Designing a minibinder against Streptomyces single-stranded DNA-binding protein

Target sequence: MNETMVCAVGNVATRPVFRELAAGASARFRLAVTSRYWDREKSAWTDGHTNFFTVWANRQLASNAMASLNVGDPVVVQGRLKVRTESREGQQGWTSADIDAVAIGHDLARGTSAFRRSGRPEPAVGGTPPRPEPDWETPAAEPAQPEPDTSRRREPAGVT

Starting binder sequence: SELARIKELVENLALAAFNTGTDPEKFLKDLKNYMKNASPEFDPDGEKLSEKEFKIFDKLFFAQMAKLRAARQ

Backbone model:
Amino acid sequence: MNETMVCAVGNVATRPVFRELAAGASARFRLAVTSRYWDREKSAWTDGHTNFFTVWANRQLASNAMASLNVGDPVVVQGRLKVRTESREGQQGWTSADIDAVAIGHDLARGTSAFRRSGRPEPAVGGTPPRPEPDWETPAAEPAQPEPDTSRRREPAGVT
Amino acid sequence: SELARIKELVENLALAAFNTGTDPEKFLKDLKNYMKNASPEFDPDGEKLSEKEFKIFDKLFFAQMAKLRAARQ
């Protein structure tokens, strides 16, 4: 079908709301997307218009969004855009801009995120988490430790 | 309570505005246009505001922006 796929980069504007629907779990939040442009006179990036979208997440994505997203978080949302405009005689009309999300992630250009794999559905994870790979400065004579609890202990995730 | 809902909404939207780095007046203008034109059937959590509530919202929004700006110092 001719769906409008978008990739929107912005900030979580409202706390996600979770609901159990007949079709499964659903989560909704607002996304604020501010355009930016280079202002040649000032040699600086300048903020433009802010668009607001309603982001919908379903099933496992809904649960993961509820567990992962906080207001203000910088995020990337990929999904299907639906724009609906309704007019009513003698009353104010409406416009809704909705994104049916396929993927949502933290925008790592703006910060860090502590990742955790979802549950234990076999398709999601094929085994034990990958070990940290030896970096290129480590001599080949000293392979990485098989279970380096010490190396994981200094994770920068959320300790600051 | 109705006031608690408005305050929470204000705090969340001000934080989003602050994190975008956009001009608060411009952000608020775009936000109000969005809220005014949003479909009522897509507001099951009471995010739509009456005109009286919008007047209170403006004051709270700019006060919250000032607090966020001061805390960044």

All structures and binding effects here are computed rather than measured, and may be mistaken.

1. Q: What do T20F and D30L do to the starting binder? A: They are expected to reduce affinity greatly. Binder T20, in helix 1, originally rests against target N11, while D30, in helix 2, hydrogen-bonds to target H49 and the T50 backbone. The variant cannot be placed reliably, so crowding at position 20 and lost hydrogen bonds at 30 are only possible causes.

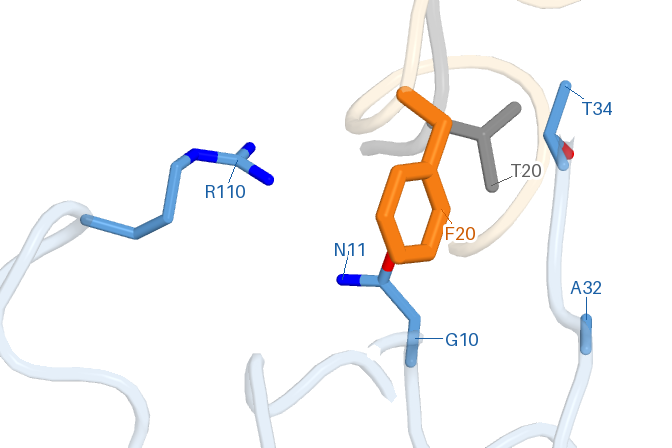
T20F with the variant laid onto the earlier pose, showing the old side chain in gray, the new in orange, and target residues including N11, T34 and R110 in blue. Here and below, any dashes link polar atoms that lie close in one sampled model; a bond that most other predictions lack is treated as absent in the text.

2. Q: How does T20K fare together with F27H? A: The modelled interaction gets much weaker, with no dependable bound arrangement. Binder F27 normally lies against target A32, T50 and F52. A more polar ring may suit that patch poorly, but the long, charged lysine at position 20 could also be responsible.

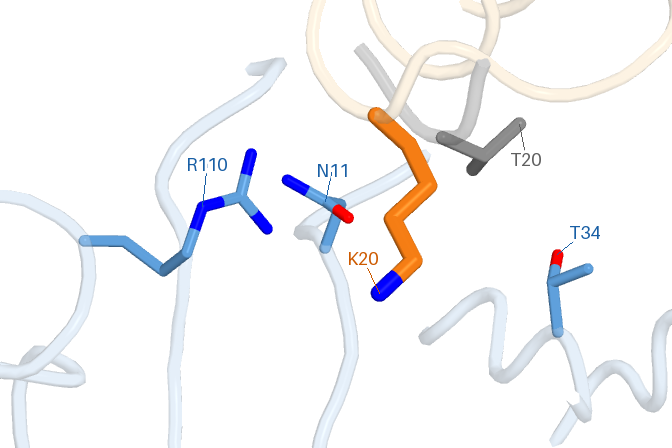
T20K beside target N11, T34 and R110.

3. Q: Does L13I make a difference? A: Predicted binding is essentially unchanged. Leucine and isoleucine both touch target A13 from helix 1, suggesting that moving the branch point of an equally sized side chain matters little here.

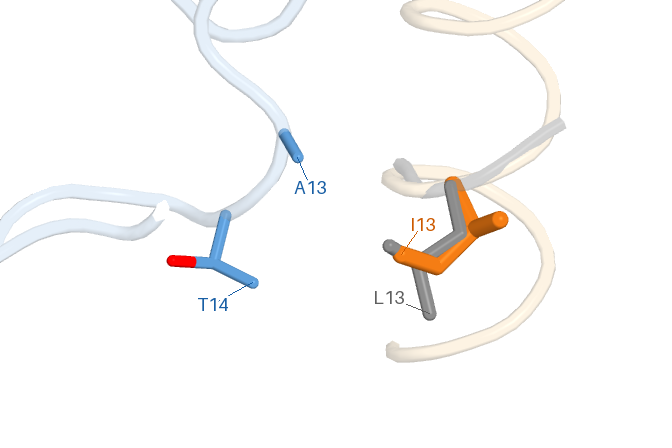
L13I with target A13 and T14.

4. Q: What follows from Y34R in helix 2? A: Predicted binding is sharply reduced. Binder Y34 hydrogen-bonds to target R30 and leans on target F52. The variant's placement is uncertain, but arginine plausibly sacrifices aromatic packing while bringing a positive charge near the target's R30.

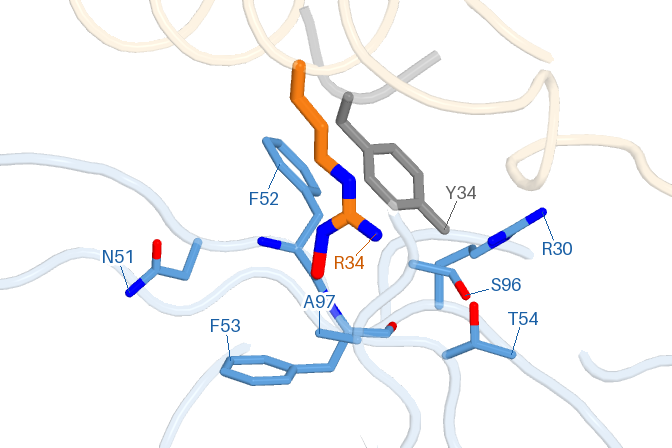
Y34R among target residues including R30, F52 and T54.

5. Q: What about A16V with Y34I? A: The pair scores below the starting design and yields no trustworthy pose. Valine adds bulk where binder A16 meets target A13, and isoleucine removes the ring and hydroxyl of binder Y34. Either substitution could account for the decline.

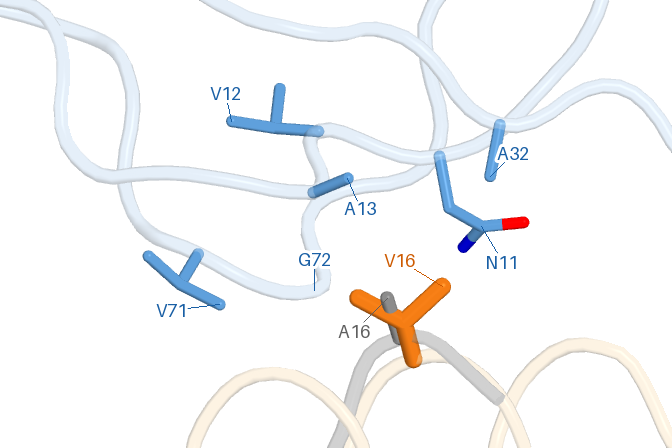
A16V near target N11, V12, A13 and V71.

6. Q: How do L15R and K26N affect the binder? A: The modelled interaction stays about the same. Binder R15 touches target V71 as leucine does, probably through its hydrocarbon stem. Binder K26 only grazes target D47 and G48, so little seems lost when asparagine makes no lasting contact. The starting design remains the parent sequence.

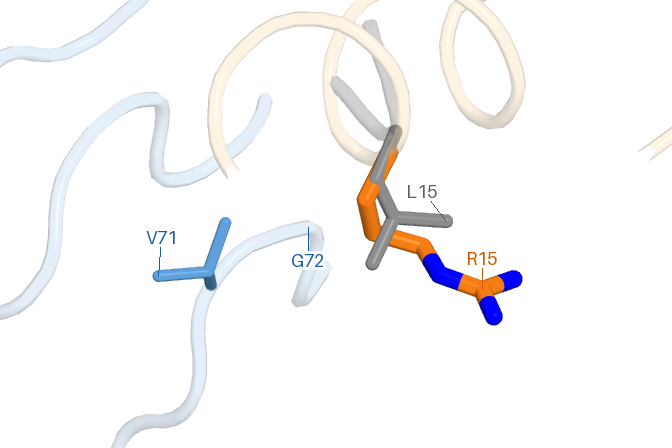
L15R next to target V71 and G72.

7. Q: What happens with L13F and K36D? A: Predicted binding is improved, and both substitutions enter the parent sequence. Binder F13 keeps the contact with target A13 and also reaches target T14 and F52. Binder position 36 bonds to target Q92 through its backbone either way. The ring's wider reach is the likelier explanation, although neither substitution is tested alone.

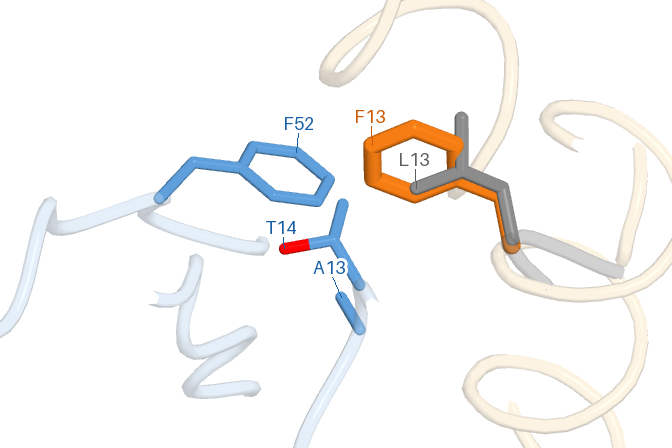
L13F with target A13, T14 and F52.

8. Q: Where does L15F with L31G rank? A: It scores below the parent sequence. Binder F15 still lies against target V71 and G72, but glycine at 31 nearly gives up leucine's contact with target F52 and may loosen helix 2. Elsewhere, binder F13 loses target A13 and T14, and binder N19 loses its hydrogen bond to the target's G72 backbone.

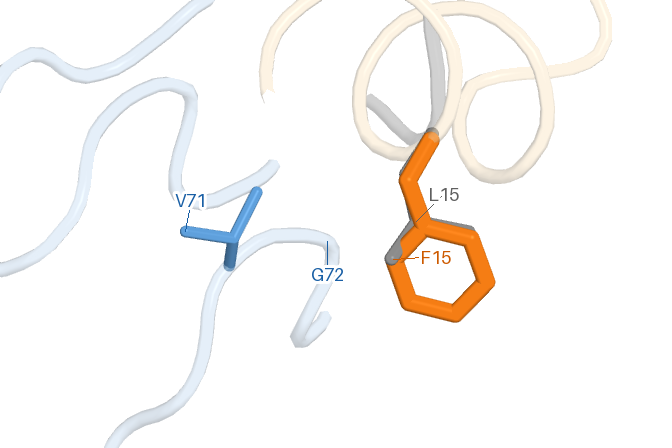
L15F beside target V71 and G72.

9. Q: What does S39P do in the loop after helix 2? A: Expected affinity holds level. Proline retains the contact with target W94 and adds target S96, while binder T22 and D45 pick up target D47 and V17, respectively. These additions bring no evident advantage, and the substitution is not kept.

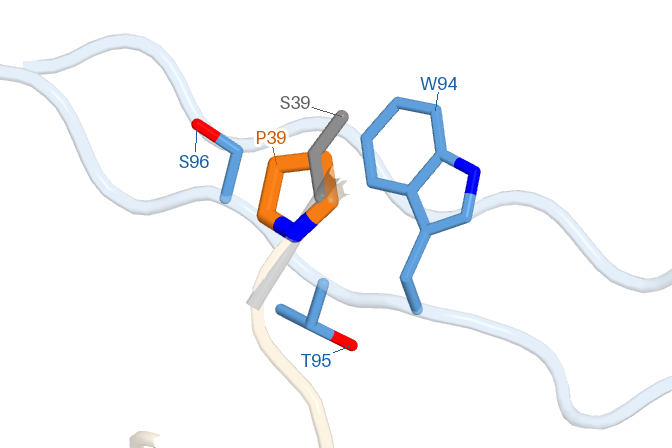
S39P with target W94, T95 and S96, the old binder laid onto the new pose.

10. Q: How does the binder respond to G21Y and D30E? A: The modelled interaction gets weaker, although binder Y21 gains a backbone hydrogen bond to target R36. Binder E30 still engages target H49 and T50 but loses aspartate's bond to the T50 backbone. The shorter acid may fit better, though replacing a flexible loop glycine could also carry a cost.

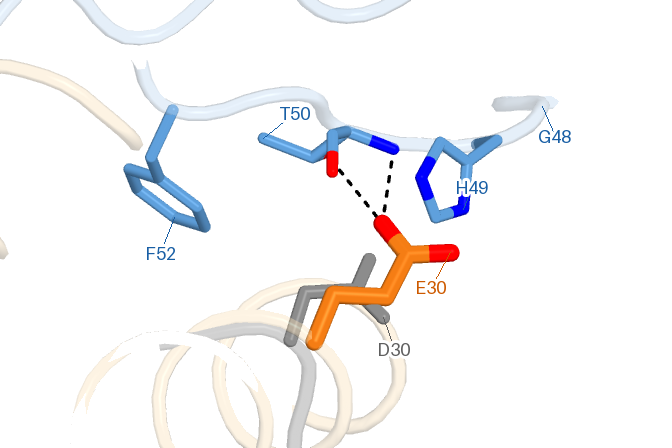
D30E with target G48, H49, T50 and F52.

11. Q: What comes of A16H with T22N? A: Predicted binding is about the same. Binder H16 adds contact with target N11 and a hydrogen bond to the target's V12 backbone, and N22 preserves the bond to target T34. Among other shifts, binder E8 loses its salt bridge to target R15 and F13 leaves target F52, so gains and losses may cancel.

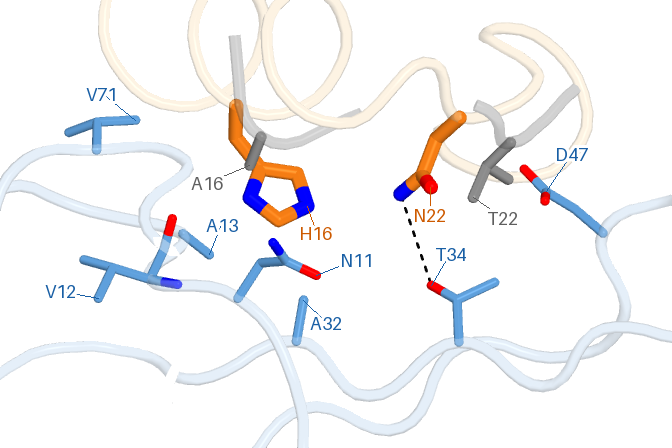
A16H and T22N with target residues including N11, V12, A13 and T34.

12. Q: What is the effect of N12I and F42A? A: They are expected to reduce affinity substantially. Binder position 12 still touches target V71. Binder A42 keeps its backbone bond to target R30 but lacks the ring that meets target R84. Binder F13, L15 and F27 also lose target F52, G72 and A32, respectively, suggesting a broader shift that cannot be assigned to either substitution.

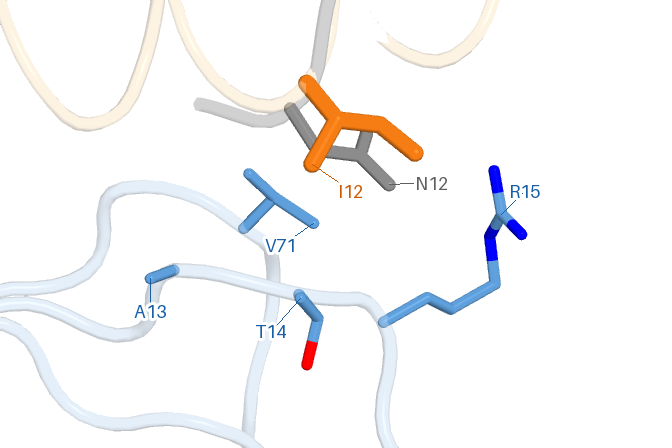
N12I near target A13, T14, R15 and V71.

13. Q: How do F13M and P44V compare with the parent sequence? A: They score about level with it and are not retained. Binder M13 touches only target A13, and V44 hardly reaches target R28. New contacts from binder T22 to target D47 and from binder E47 to target T14 may compensate. Evidently a ring at position 13 is not indispensable.

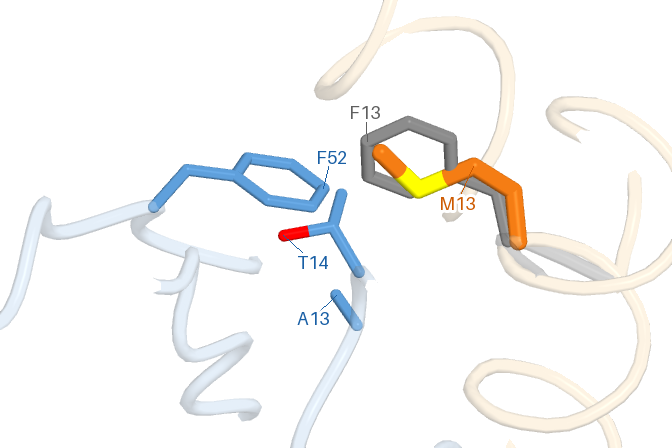
F13M beside target A13, T14 and F52.

14. Q: What happens when the loops receive T22V and E47V? A: The modelled interaction gets much stronger, and both are carried forward. Binder V22 trades a hydrogen bond to target T34 for packing against target T34 and D47. Binder V47 gives up glutamate's salt bridge to target R30, but binder D45 now pairs with that arginine, and binder E41 with target R88. Better nonpolar fit, rearranged charge pairing or both could explain the gain.

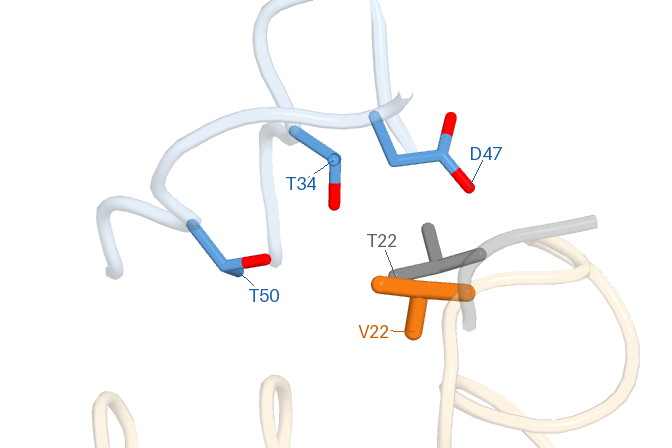
T22V with target T34, D47 and T50.

15. Q: What does T20A do on its own? A: It is expected to enhance affinity and joins the parent sequence. Alanine drops threonine's contact with target N11 while keeping the backbone bond to target R36. The contacts alone do not explain this. Limited room is a reasonable inference, consistent with the bulkier residues in steps 1 and 2, although those come with other substitutions.

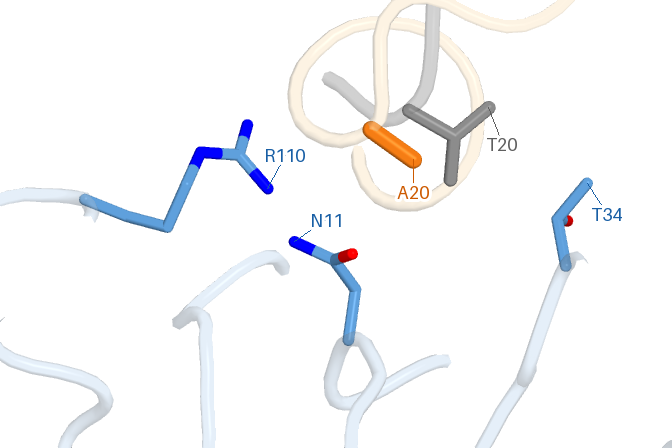
T20A beside target N11, T34 and R110.

16. Q: And D45E combined with V47A? A: Predicted binding is reduced. Binder E45 retains salt bridges to target R28 and R30, and binder D43 gains one to R30. However, the parent's D45 and V47 both nestle against that arginine, and their replacements do not. Close fit therefore seems to matter alongside charge.

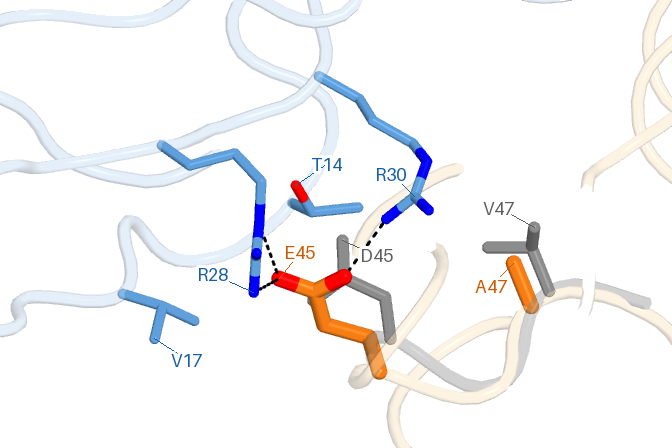
D45E and V47A with target T14, V17, R28 and R30.

17. Q: Do E8N and D23K alter the picture? A: Expected affinity is effectively unchanged. Binder N8 loses the salt bridge to target R15, suggesting that this pairing is dispensable. Binder position 23 bonds to target D47 through its backbone, which may explain why it tolerates a reversed charge.

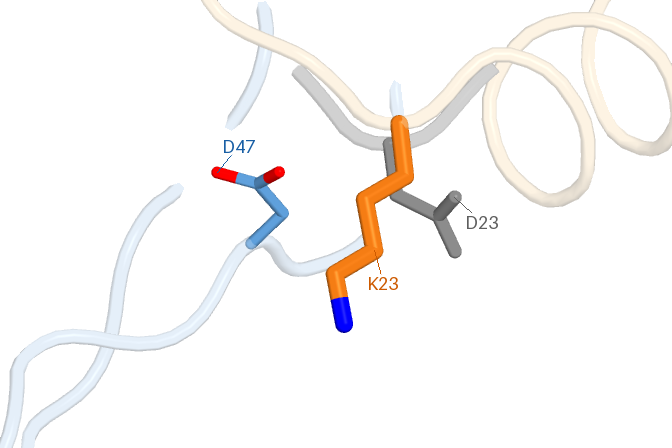
D23K next to target D47.

18. Q: What results from removing a hydroxyl with Y34F? A: The variant scores on a par with the parent sequence, so tyrosine stays. Phenylalanine loses the hydrogen bond but lies against target R30 and F52. Read alongside steps 4 and 5, this suggests that the aromatic ring matters more than its hydroxyl.

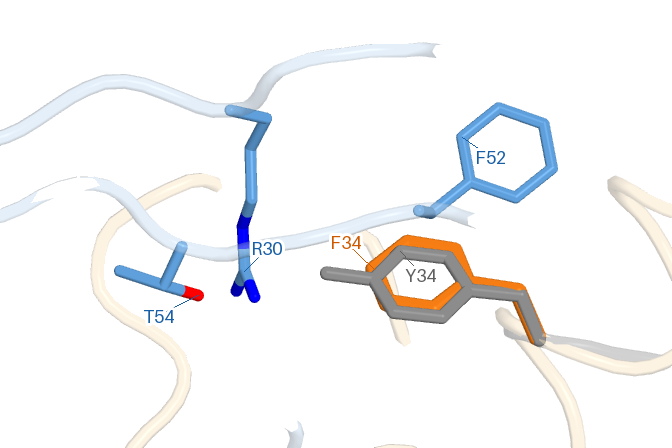
Y34F with target R30, F52 and T54.

19. Q: How does F27M fare? A: The modelled interaction is about as strong as before, and phenylalanine is kept. Methionine no longer reaches target A32 but still covers target T50 and F52, so a flexible hydrophobic side chain appears sufficient here.

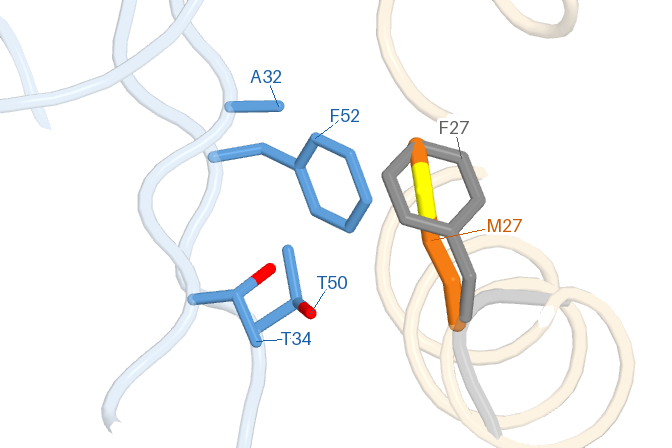
F27M with target A32, T34, T50 and F52.

The best design is the parent sequence from step 15, carrying L13F, T20A, T22V, K36D and E47V. Its predicted binding is greatly improved over the start, and its interface is modelled with confidence.

Final binder sequence: SELARIKELVENFALAAFNAGVDPEKFLKDLKNYMDNASPEFDPDGVKLSEKEFKIFDKLFFAQMAKLRAARQ

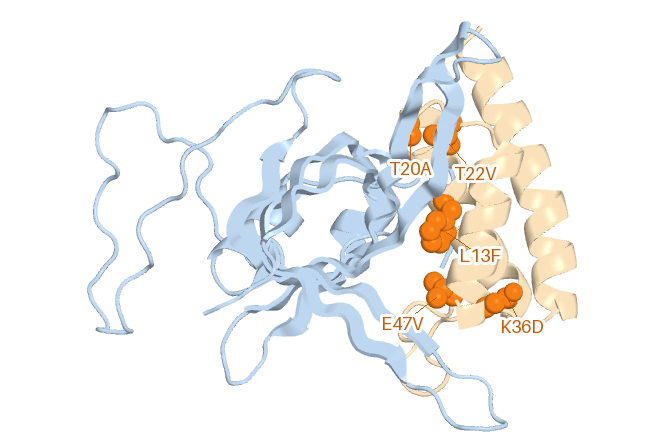
The whole final complex, with the target in pale blue, the binder in pale orange and side chains that differ from the start as orange spheres.

The predictions favor a hydrophobic cluster around target F52, supplied by binder F13, F27, L31 and Y34. Position 34 does best with an aromatic ring, while methionine is tolerated at 27 and, alongside P44V, at 13. Nearby, binder D30 provides a short acid that hydrogen-bonds to target H49 and the T50 backbone.

They also favor a small alanine at binder position 20 and the paired valines at 22 and 47, with binder D45 fitting against target R28 and R30. In the same loop, binder F42 meets target W56, and binder S39 and P40 meet target W94.

The clearest thing to avoid is arginine at binder position 34. Paired substitutions also argue, less directly, against bulky residues at 20, glycine at 31, replacing aspartate at 30 or 45, and removing the ring at 42. Extra hydrogen bonds or salt bridges do not by themselves ensure better predicted binding.